The target is a MarR family transcriptional regulator.

Target sequence: MEEEQSTAAFMAAVERVQESASQALTATGAAILLSVYLNIAADSRSIANRLGLAHALILREITALSPRFVRVKKRDARTQRSFLEATEEGRTLAAASQRI

Starting minibinder sequence: MAASEAELRAEARRLVREFFRAFGPAKARQLTITFGLIKANYRQGRERVARRDLRRAERKARRLPPRQRRVIYRFIRLARRWFAFFDRLRRRQ

Predicted starting complex, target first:
């Protein structure tokens, strides 16, 4: 039961965000946006670990999300980590997924 | 015969239980999310991305103990069955 509850809720929210954005977001992009919005993780390496995906893929998806849904606050050149925040449009989209 | 959506969902639920049994809660949540995203990306038409992520999972599994490795291979086989399911849906359009 509990092994499914928070994870299932996260994936359902990902699907709601993706559907609300129509063709503007991939499933991975929606998951990145939600991770930032829900304060689960705010940097590209931590997000990659949470989602179980390659860091390079996450960086590519961040480029596609920016500047419309997320903003890169800073980048650490040594670690290649990008630190993110949601934009106003991104927060609006993510907040809508939480009410359903 | 081709698997139904209901059969695939039932196997996914069993696979999630296997993740928790073999890997513990934190890793099981990660694996569940990874599989969900692979499926969702393929459904959305991002087939190359989905298959690349599966190959990454398979490469990482080679270093695991046999029991954990077998669970990951079940994950990979289930993902391919989902891909075939989505391919069939597209052809019916």
């Amino acid at each position: 039961m509990e092994e499914e509850q928070s994870t299932a809720a996260f994936m359902a929210a990902v699907e709601r965000v993706q559907e609300s954005a129509s063709q503007a977001l991939t499933a991975t992009g929606a998951a990145i946006l939600l991770s930032v919005y829900l304060n689960i993780a705010a940097d590209s390496r931590s997000i990659a670990n949470r989602l179980g995906l390659a860091h390079a893929l996450i960086l590519r998806e961040i480029t596609a999300l920016s500047p419309r849904f997320v903003r890169v606050k800073k980048r650490d050149a040594r670690t290649q980590r990008s630190f993110l925040e949601a934009t106003e449009e991104g927060r609006t989209l993510a907040a809508a997924s939480q009410r359903i | 015969m081709a698997a139904s959506e209901a059969e695939l969902r039932a196997e996914a639920r069993r696979l999630v239980r296997e993740f928790f049994r073999a890997f513990g809660p934190a890793k099981a949540r990660q694996l569940t999310i990874t599989f969900g995203l692979i499926k969702a990306n393929y459904r959305q038409g991002r087939e190359r991305v989905a298959r690349r992520d599966l190959r990454r999972a398979e490469r990482k599994a080679r270093r695991l103990p046999p029991r954990q490795r077998r669970v990951i291979y079940r994950f990979i086989r289930l993902a391919r069955r989902w891909f075939a399911f989505f391919d069939r849906l597209r052809r019916r359009q």

Every structure and outcome here comes from computation, and none has been measured in an experiment.

Would R13K and A40Q hurt how this binder sticks to the target? No, they are predicted to have no real effect. Binder position 13 makes no lasting contact as either arginine or lysine. In the binder's second helix, Ala40 only grazes target Ala27, while the longer Gln40 rests against target Glu15. That contact brings no evident gain, so the starting design remains the best design so far.

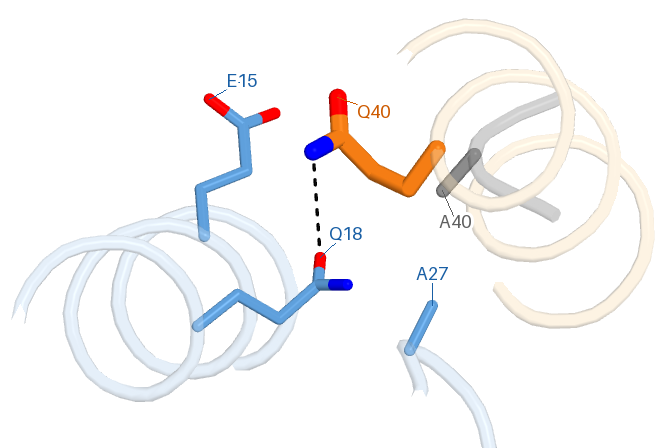
A40Q is shown with the old side chain in gray, the new one in orange, and target Glu15, Gln18 and Ala27 in blue. These views use one predicted model apiece and draw its polar contacts as dashes; some don't hold up in repeat predictions, and the text doesn't count them.

How should the variant with F20T, R46V, R52I and R56W rank against the best design so far? It comes out about level in predicted binding and is not kept. The binder's Thr20 gives up packing against target Glu3, and its Val46 still touches target Thr26 but loses the hydrogen bond there and the salt bridge to target Glu61. Meanwhile, Ile52 in the binder trades a like-charge approach to target Arg60 for contact with Leu57, and binder Trp56 swaps a backbone hydrogen bond for packing across target Gly52, Leu53 and Ala54. Gains and losses may cancel.

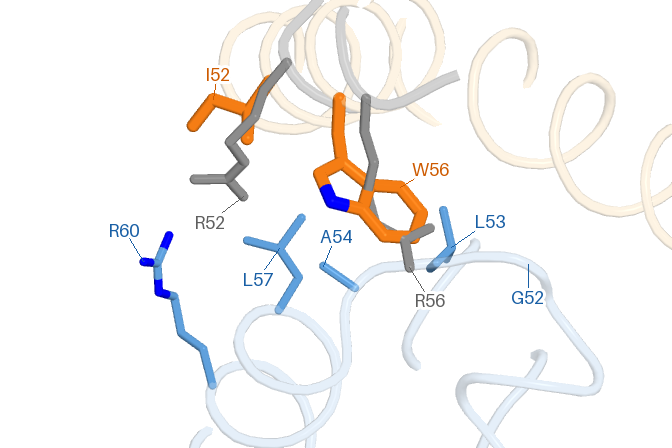
R56W and R52I are shown with target Gly52, Leu53, Ala54, Leu57 and Arg60.

Suppose R29K and R43V are introduced: what happens to binding? It is predicted to weaken, so neither stays. Binder Lys29 gains contact with target Thr7 but, like arginine, holds a positive charge near target Arg50. Binder position 43 loses its faint touch on target Glu15, and binder Arg56 loses its hydrogen bond to the backbone of target Gly52. That indirect loss may contribute.

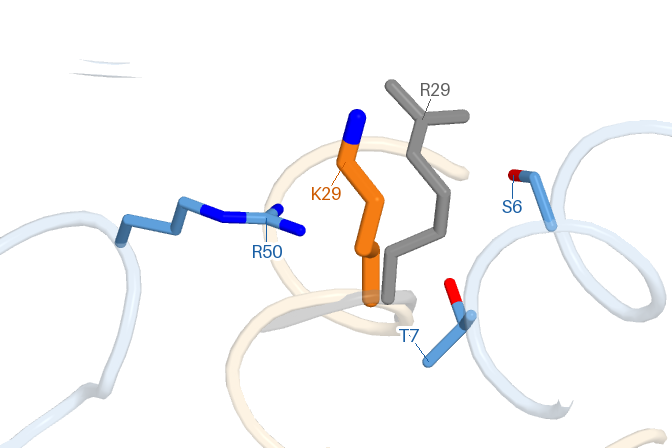
R29K is shown with target Ser6, Thr7 and Arg50.

How does the variant with R43T and R56V bind compared with the best design so far? It is modelled to bind far more weakly and is dropped. Neither new side chain keeps a contact, whereas binder Arg43 brushes target Glu15 and binder Arg56 reaches the backbone of target Gly52. The binder also loses its Arg46 salt bridge to target Glu61 and its Leu37 contact with target Ala31, which suggests a disturbance spreading beyond the replaced residues.

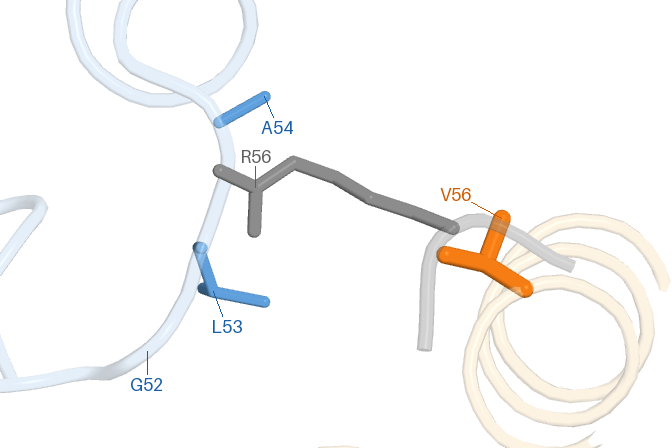
R56V is shown with target Gly52, Leu53 and Ala54.

What do I33Y and Q44M do to binding? They greatly impair it in the prediction and are discarded. Binder Ile33 sits against target Thr7, Phe10, Met11 and Leu51. Tyrosine keeps those neighbors and adds target Arg50, but the binder's Thr34 and Leu37 both lose their hold on target Leu51, as if the larger ring displaces the helix. Binder Met44 still touches target Gln18 but lacks glutamine's hydrogen bonds to that residue and to the backbone of target Leu25 and Ala27. Either replacement could be responsible.

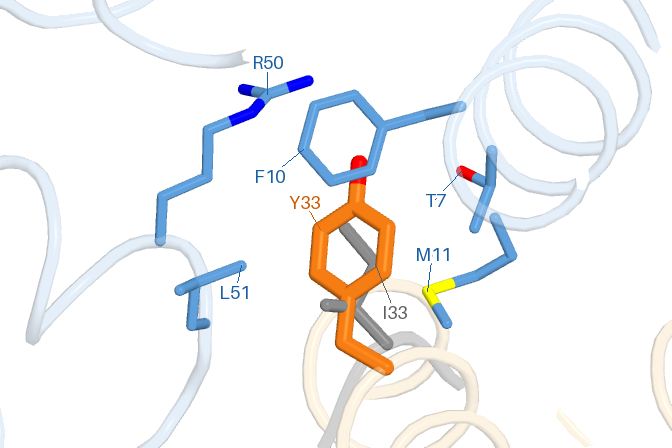
I33Y is shown with target Thr7, Phe10, Met11, Arg50 and Leu51.

Would T32I, L37M, R43A and R46N hurt the binder's grip? Yes, they are predicted to hurt it badly, and none is kept. The variant cannot be placed reliably on the target, so its contacts are unknown. The replacements put several interactions at risk: binder Thr32 against target Thr7, binder Leu37 among target Met11, Ala27, Ala31 and Leu51, and binder Arg46 with target Thr26 and Glu61.

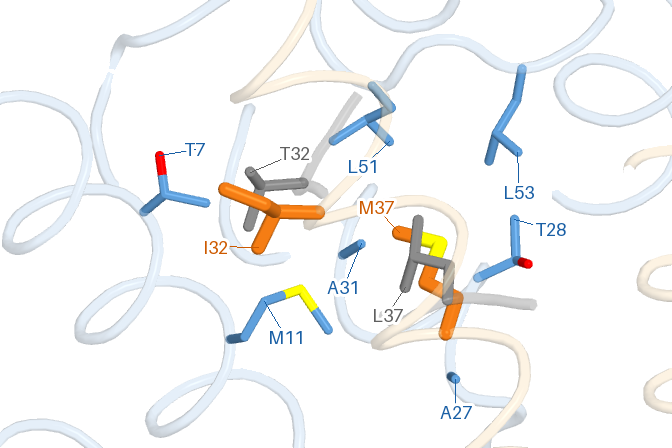
L37M and T32I are shown with target Thr7, Met11, Ala27, Ala31 and Leu51.

Where should the variant with L37V and Q44D rank? It falls below the best design so far in predicted binding. Binder Val37 touches target Thr28 and Leu53 instead of the hydrophobic cluster that leucine reaches. Binder Asp44 keeps the hydrogen bond to target Gln18 but loses those to the target backbone. Both new side chains may be too short, and a new bond from binder Arg43 to target Gln18 does not make up the difference.

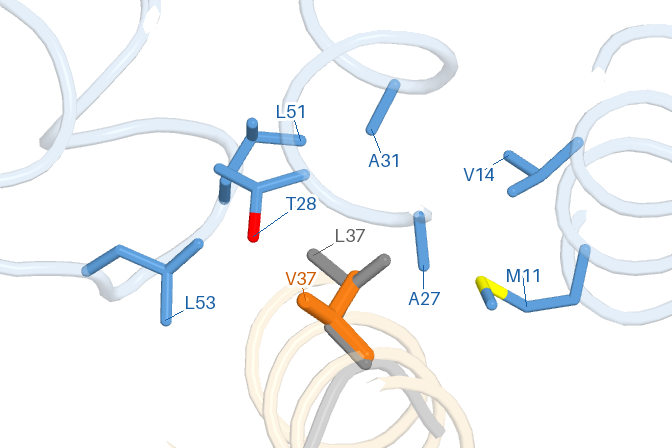
L37V is shown with target Met11, Ala27, Thr28, Ala31, Leu51 and Leu53.

If Q30S, N41L and Q44Y go into the binder, what becomes of its binding? It is expected to weaken sharply, and the variant is set aside without a trustworthy bound structure. The original binder amides all make hydrogen bonds: Gln30 to the backbone of target Asn49, Asn41 to target Thr28, and Gln44 to target Gln18 and the nearby backbone. Losing these together is a plausible cause.

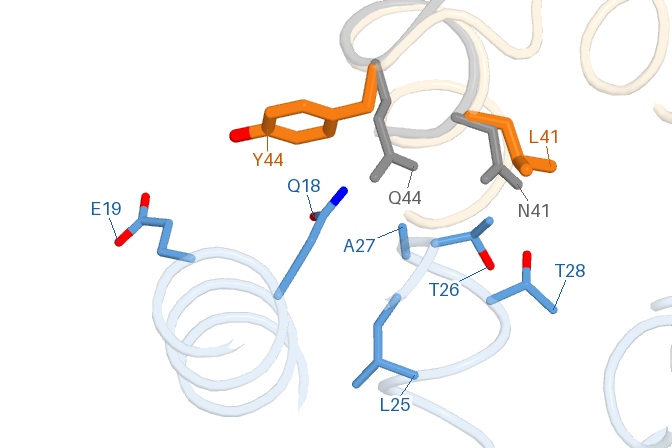
Q44Y and N41L are laid onto the earlier design's pose beside target Gln18, Leu25, Thr26, Ala27 and Thr28.

How does binding with R29V and R46Q compare with that of the best design so far? It is computed to be weaker, so both arginines stay. Binder Val29 removes a positive charge near target Arg50 but hardly reaches the surface. In the binder's loop, Gln46 only skims target Leu25 and Thr26 and, being neutral, cannot form the salt bridge to target Glu61. Binder Ile33, Thr34 and Leu37 lose contacts too, so any relief of repulsion seems outweighed.

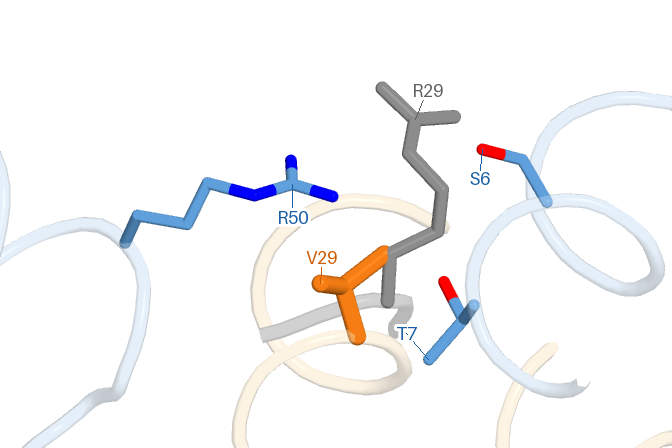
R29V is shown with target Ser6, Thr7 and Arg50.

What effect do F20R, I33L, N41M and R43I have on binding? They severely impair predicted binding and are not carried forward. No dependable arrangement of the complex emerges, so new contacts cannot explain the result. The old ones include binder Phe20 on target Glu3, binder Ile33 on the hydrophobic patch, and the hydrogen bond from binder Asn41 to target Thr28, which methionine is poorly suited to replace.

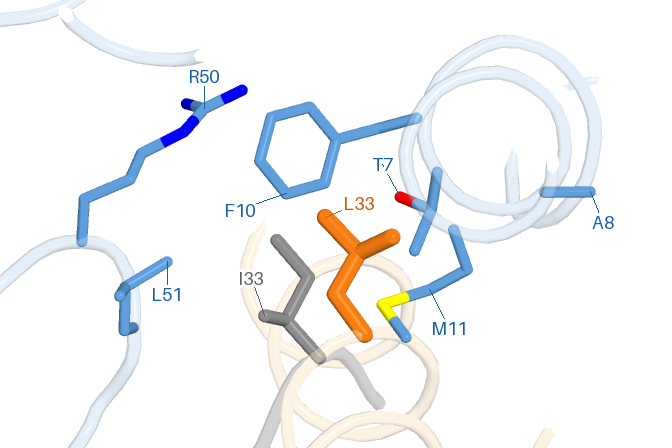
I33L is laid onto the earlier design's pose beside target Thr7, Phe10, Met11 and Leu51.

Would Q44E and V49L hurt how the binder holds the target? No, they are predicted to help, and this variant becomes the best design so far. Binder Glu44 has glutamine's reach and keeps the hydrogen bonds to target Gln18 and the Ala27 backbone, along with packing against target Thr26, although the bond to target Leu25 goes. In the binder's third helix, Leu49 rests on target Leu57 as valine does. These contacts do not explain the gain or reveal which replacement supplies it.

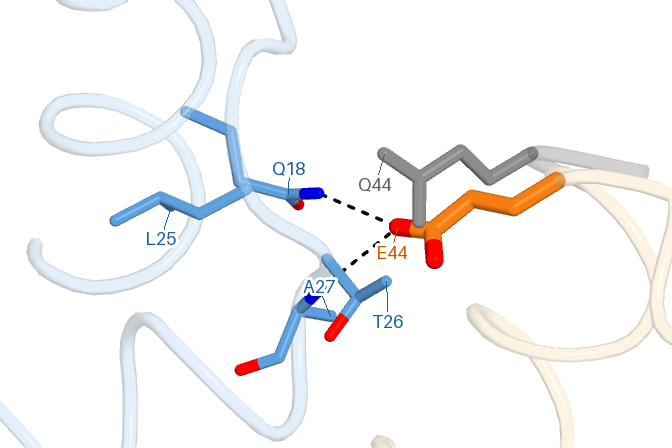
Q44E is shown with target Gln18, Leu25, Thr26 and Ala27.

How should a variant adding R29W and E44V rank against this new best design? It ranks lower in predicted binding and is dropped. Binder Arg29 now forms a salt bridge with target Glu3, which tryptophan exchanges for contact with target Phe10 and a hydrogen bond to the backbone of target Arg50. Binder Val44 touches target Gln18 but loses glutamate's hydrogen bonds, and binder Thr34 and Leu37 let go of target Leu51. New salt bridges from binder Lys39 and Arg43 to target Glu15 and Glu19 apparently cannot compensate.

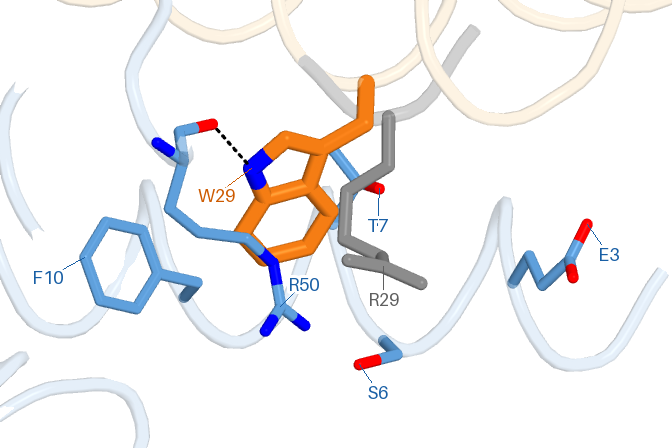
R29W is shown with target Glu3, Ser6, Thr7, Phe10 and Arg50.

Suppose the binder takes on F20E, R29T and R52Y: how does binding respond? It is predicted to weaken, and none is retained. Binder Phe20 lies against target Glu3 and Glu4, so glutamate there brings like charges together. Binder Thr29 makes a hydrogen bond to target Thr7 but forfeits the salt bridge to target Glu3, while binder Tyr52 merely grazes target Ala54. A poorer charge match with the acidic patch may matter, as may binder Ile33 parting from target Leu51.

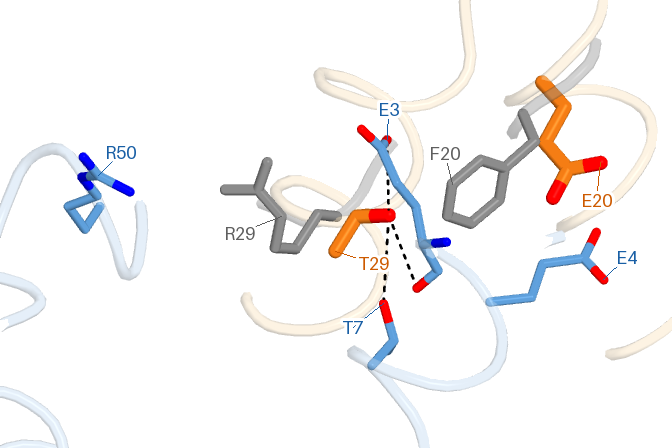
R29T and F20E are shown with target Glu3, Glu4, Thr7 and Arg50.

How well does the variant with F20D, L37H and R43H bind next to the best design so far? Its predicted binding is far weaker, so it is discarded. With no reliable placement, explanations are tentative. Binder Asp20 would face the target's acidic patch, and binder His37 would put a polar ring where leucine meets hydrophobic residues. Binder Arg43, which only brushes target Gln18, has less contact to lose.

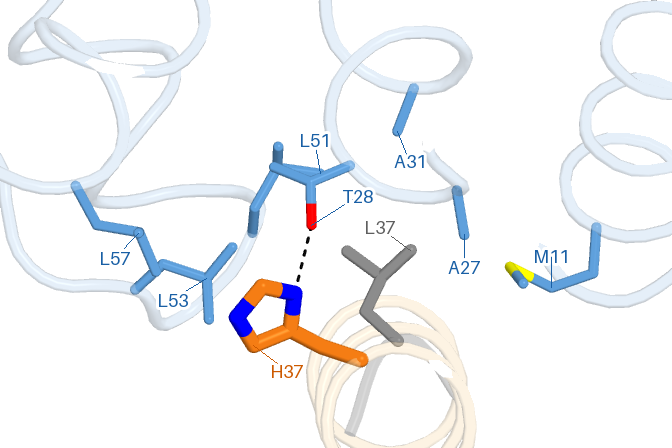
L37H is shown with target Met11, Ala27, Ala31, Leu51 and Leu53.

What do K39A, R52E and A57V do to binding? They enhance it in the prediction, and all three join the best design so far. None of the new side chains makes a lasting contact with the target. Binder Arg52 lies near target Arg60, so switching to glutamate may help by removing repulsion. However, the variants with isoleucine or tyrosine there also remove that charge without improving, and R52E is never tested alone.

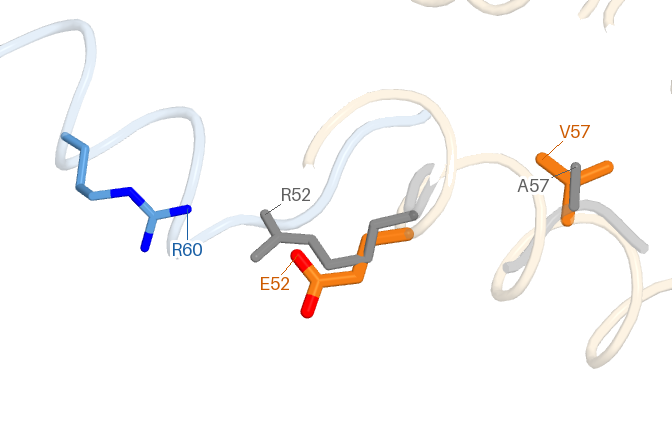
R52E and A57V are shown with target Arg60.

Would M1G, A22V, F23M and L49V hurt the binder's hold on the target? No, they are expected to strengthen it, and all are kept. Binder positions 1, 22 and 23 have no persistent target contact before or after, and position 49 returns to valine, still against target Leu57. Binder Arg46 and Asp53 gain packing against target Thr26 and Leu53, respectively, while binder Ile33 leaves target Thr7. A subtle resettling of the helices is possible, but no single replacement can take the credit.

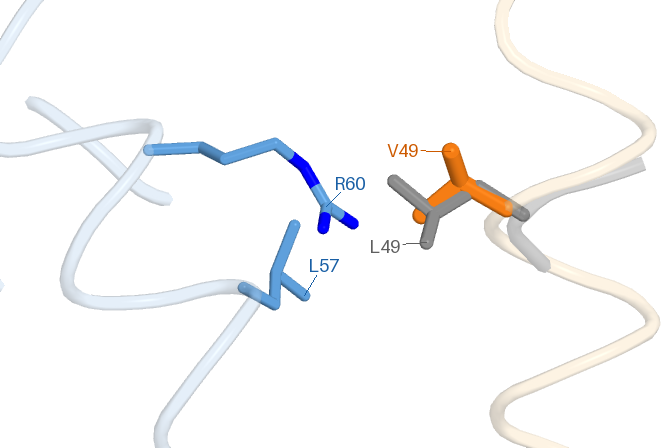
L49V is shown with target Leu57 and Arg60.

This variant is the best overall, with far better predicted binding than the start. It carries M1G, A22V, F23M, K39A, Q44E, R52E and A57V.

Final sequence: GAASEAELRAEARRLVREFFRVMGPAKARQLTITFGLIAANYREGRERVAREDLRRVERKARRLPPRQRRVIYRFIRLARRWFAFFDRLRRRQ

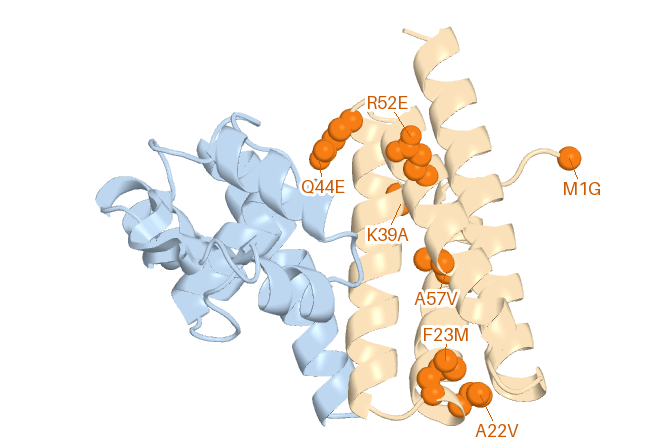
The final complex is shown with the target in pale blue, the binder in pale orange, and side chains that differ from the start as orange spheres.

For this target, the predictions favor a binder whose second helix sets aliphatic side chains, Ile33 and Leu37, against the hydrophobic surface formed by target Phe10, Met11, Ala27, Ala31, Leu51 and Leu53. Around them they favor hydrogen bonds: binder Gln30, Thr34 and Arg56 to the target backbone at Asn49, Leu51 and Gly52, and binder Asn41 to target Thr28. Binder position 44 suits glutamate or glutamine, which reach both target Gln18 and the Ala27 backbone.

At the edges, the favored designs pair binder Arg29 and Arg46 with target Glu3 and Glu61, lay binder Phe20 against target Glu3 and Glu4, and put valine or leucine at binder position 49 against target Leu57. They also do without a positive charge beside target Arg60.

Because every variant combines replacements, the warnings are inferences. The predictions argue against acidic residues at binder position 20, a bulky ring at 33, a shorter or polar side chain at 37, and trading the hydrogen-bonding groups at 41 and 44 for hydrophobic ones.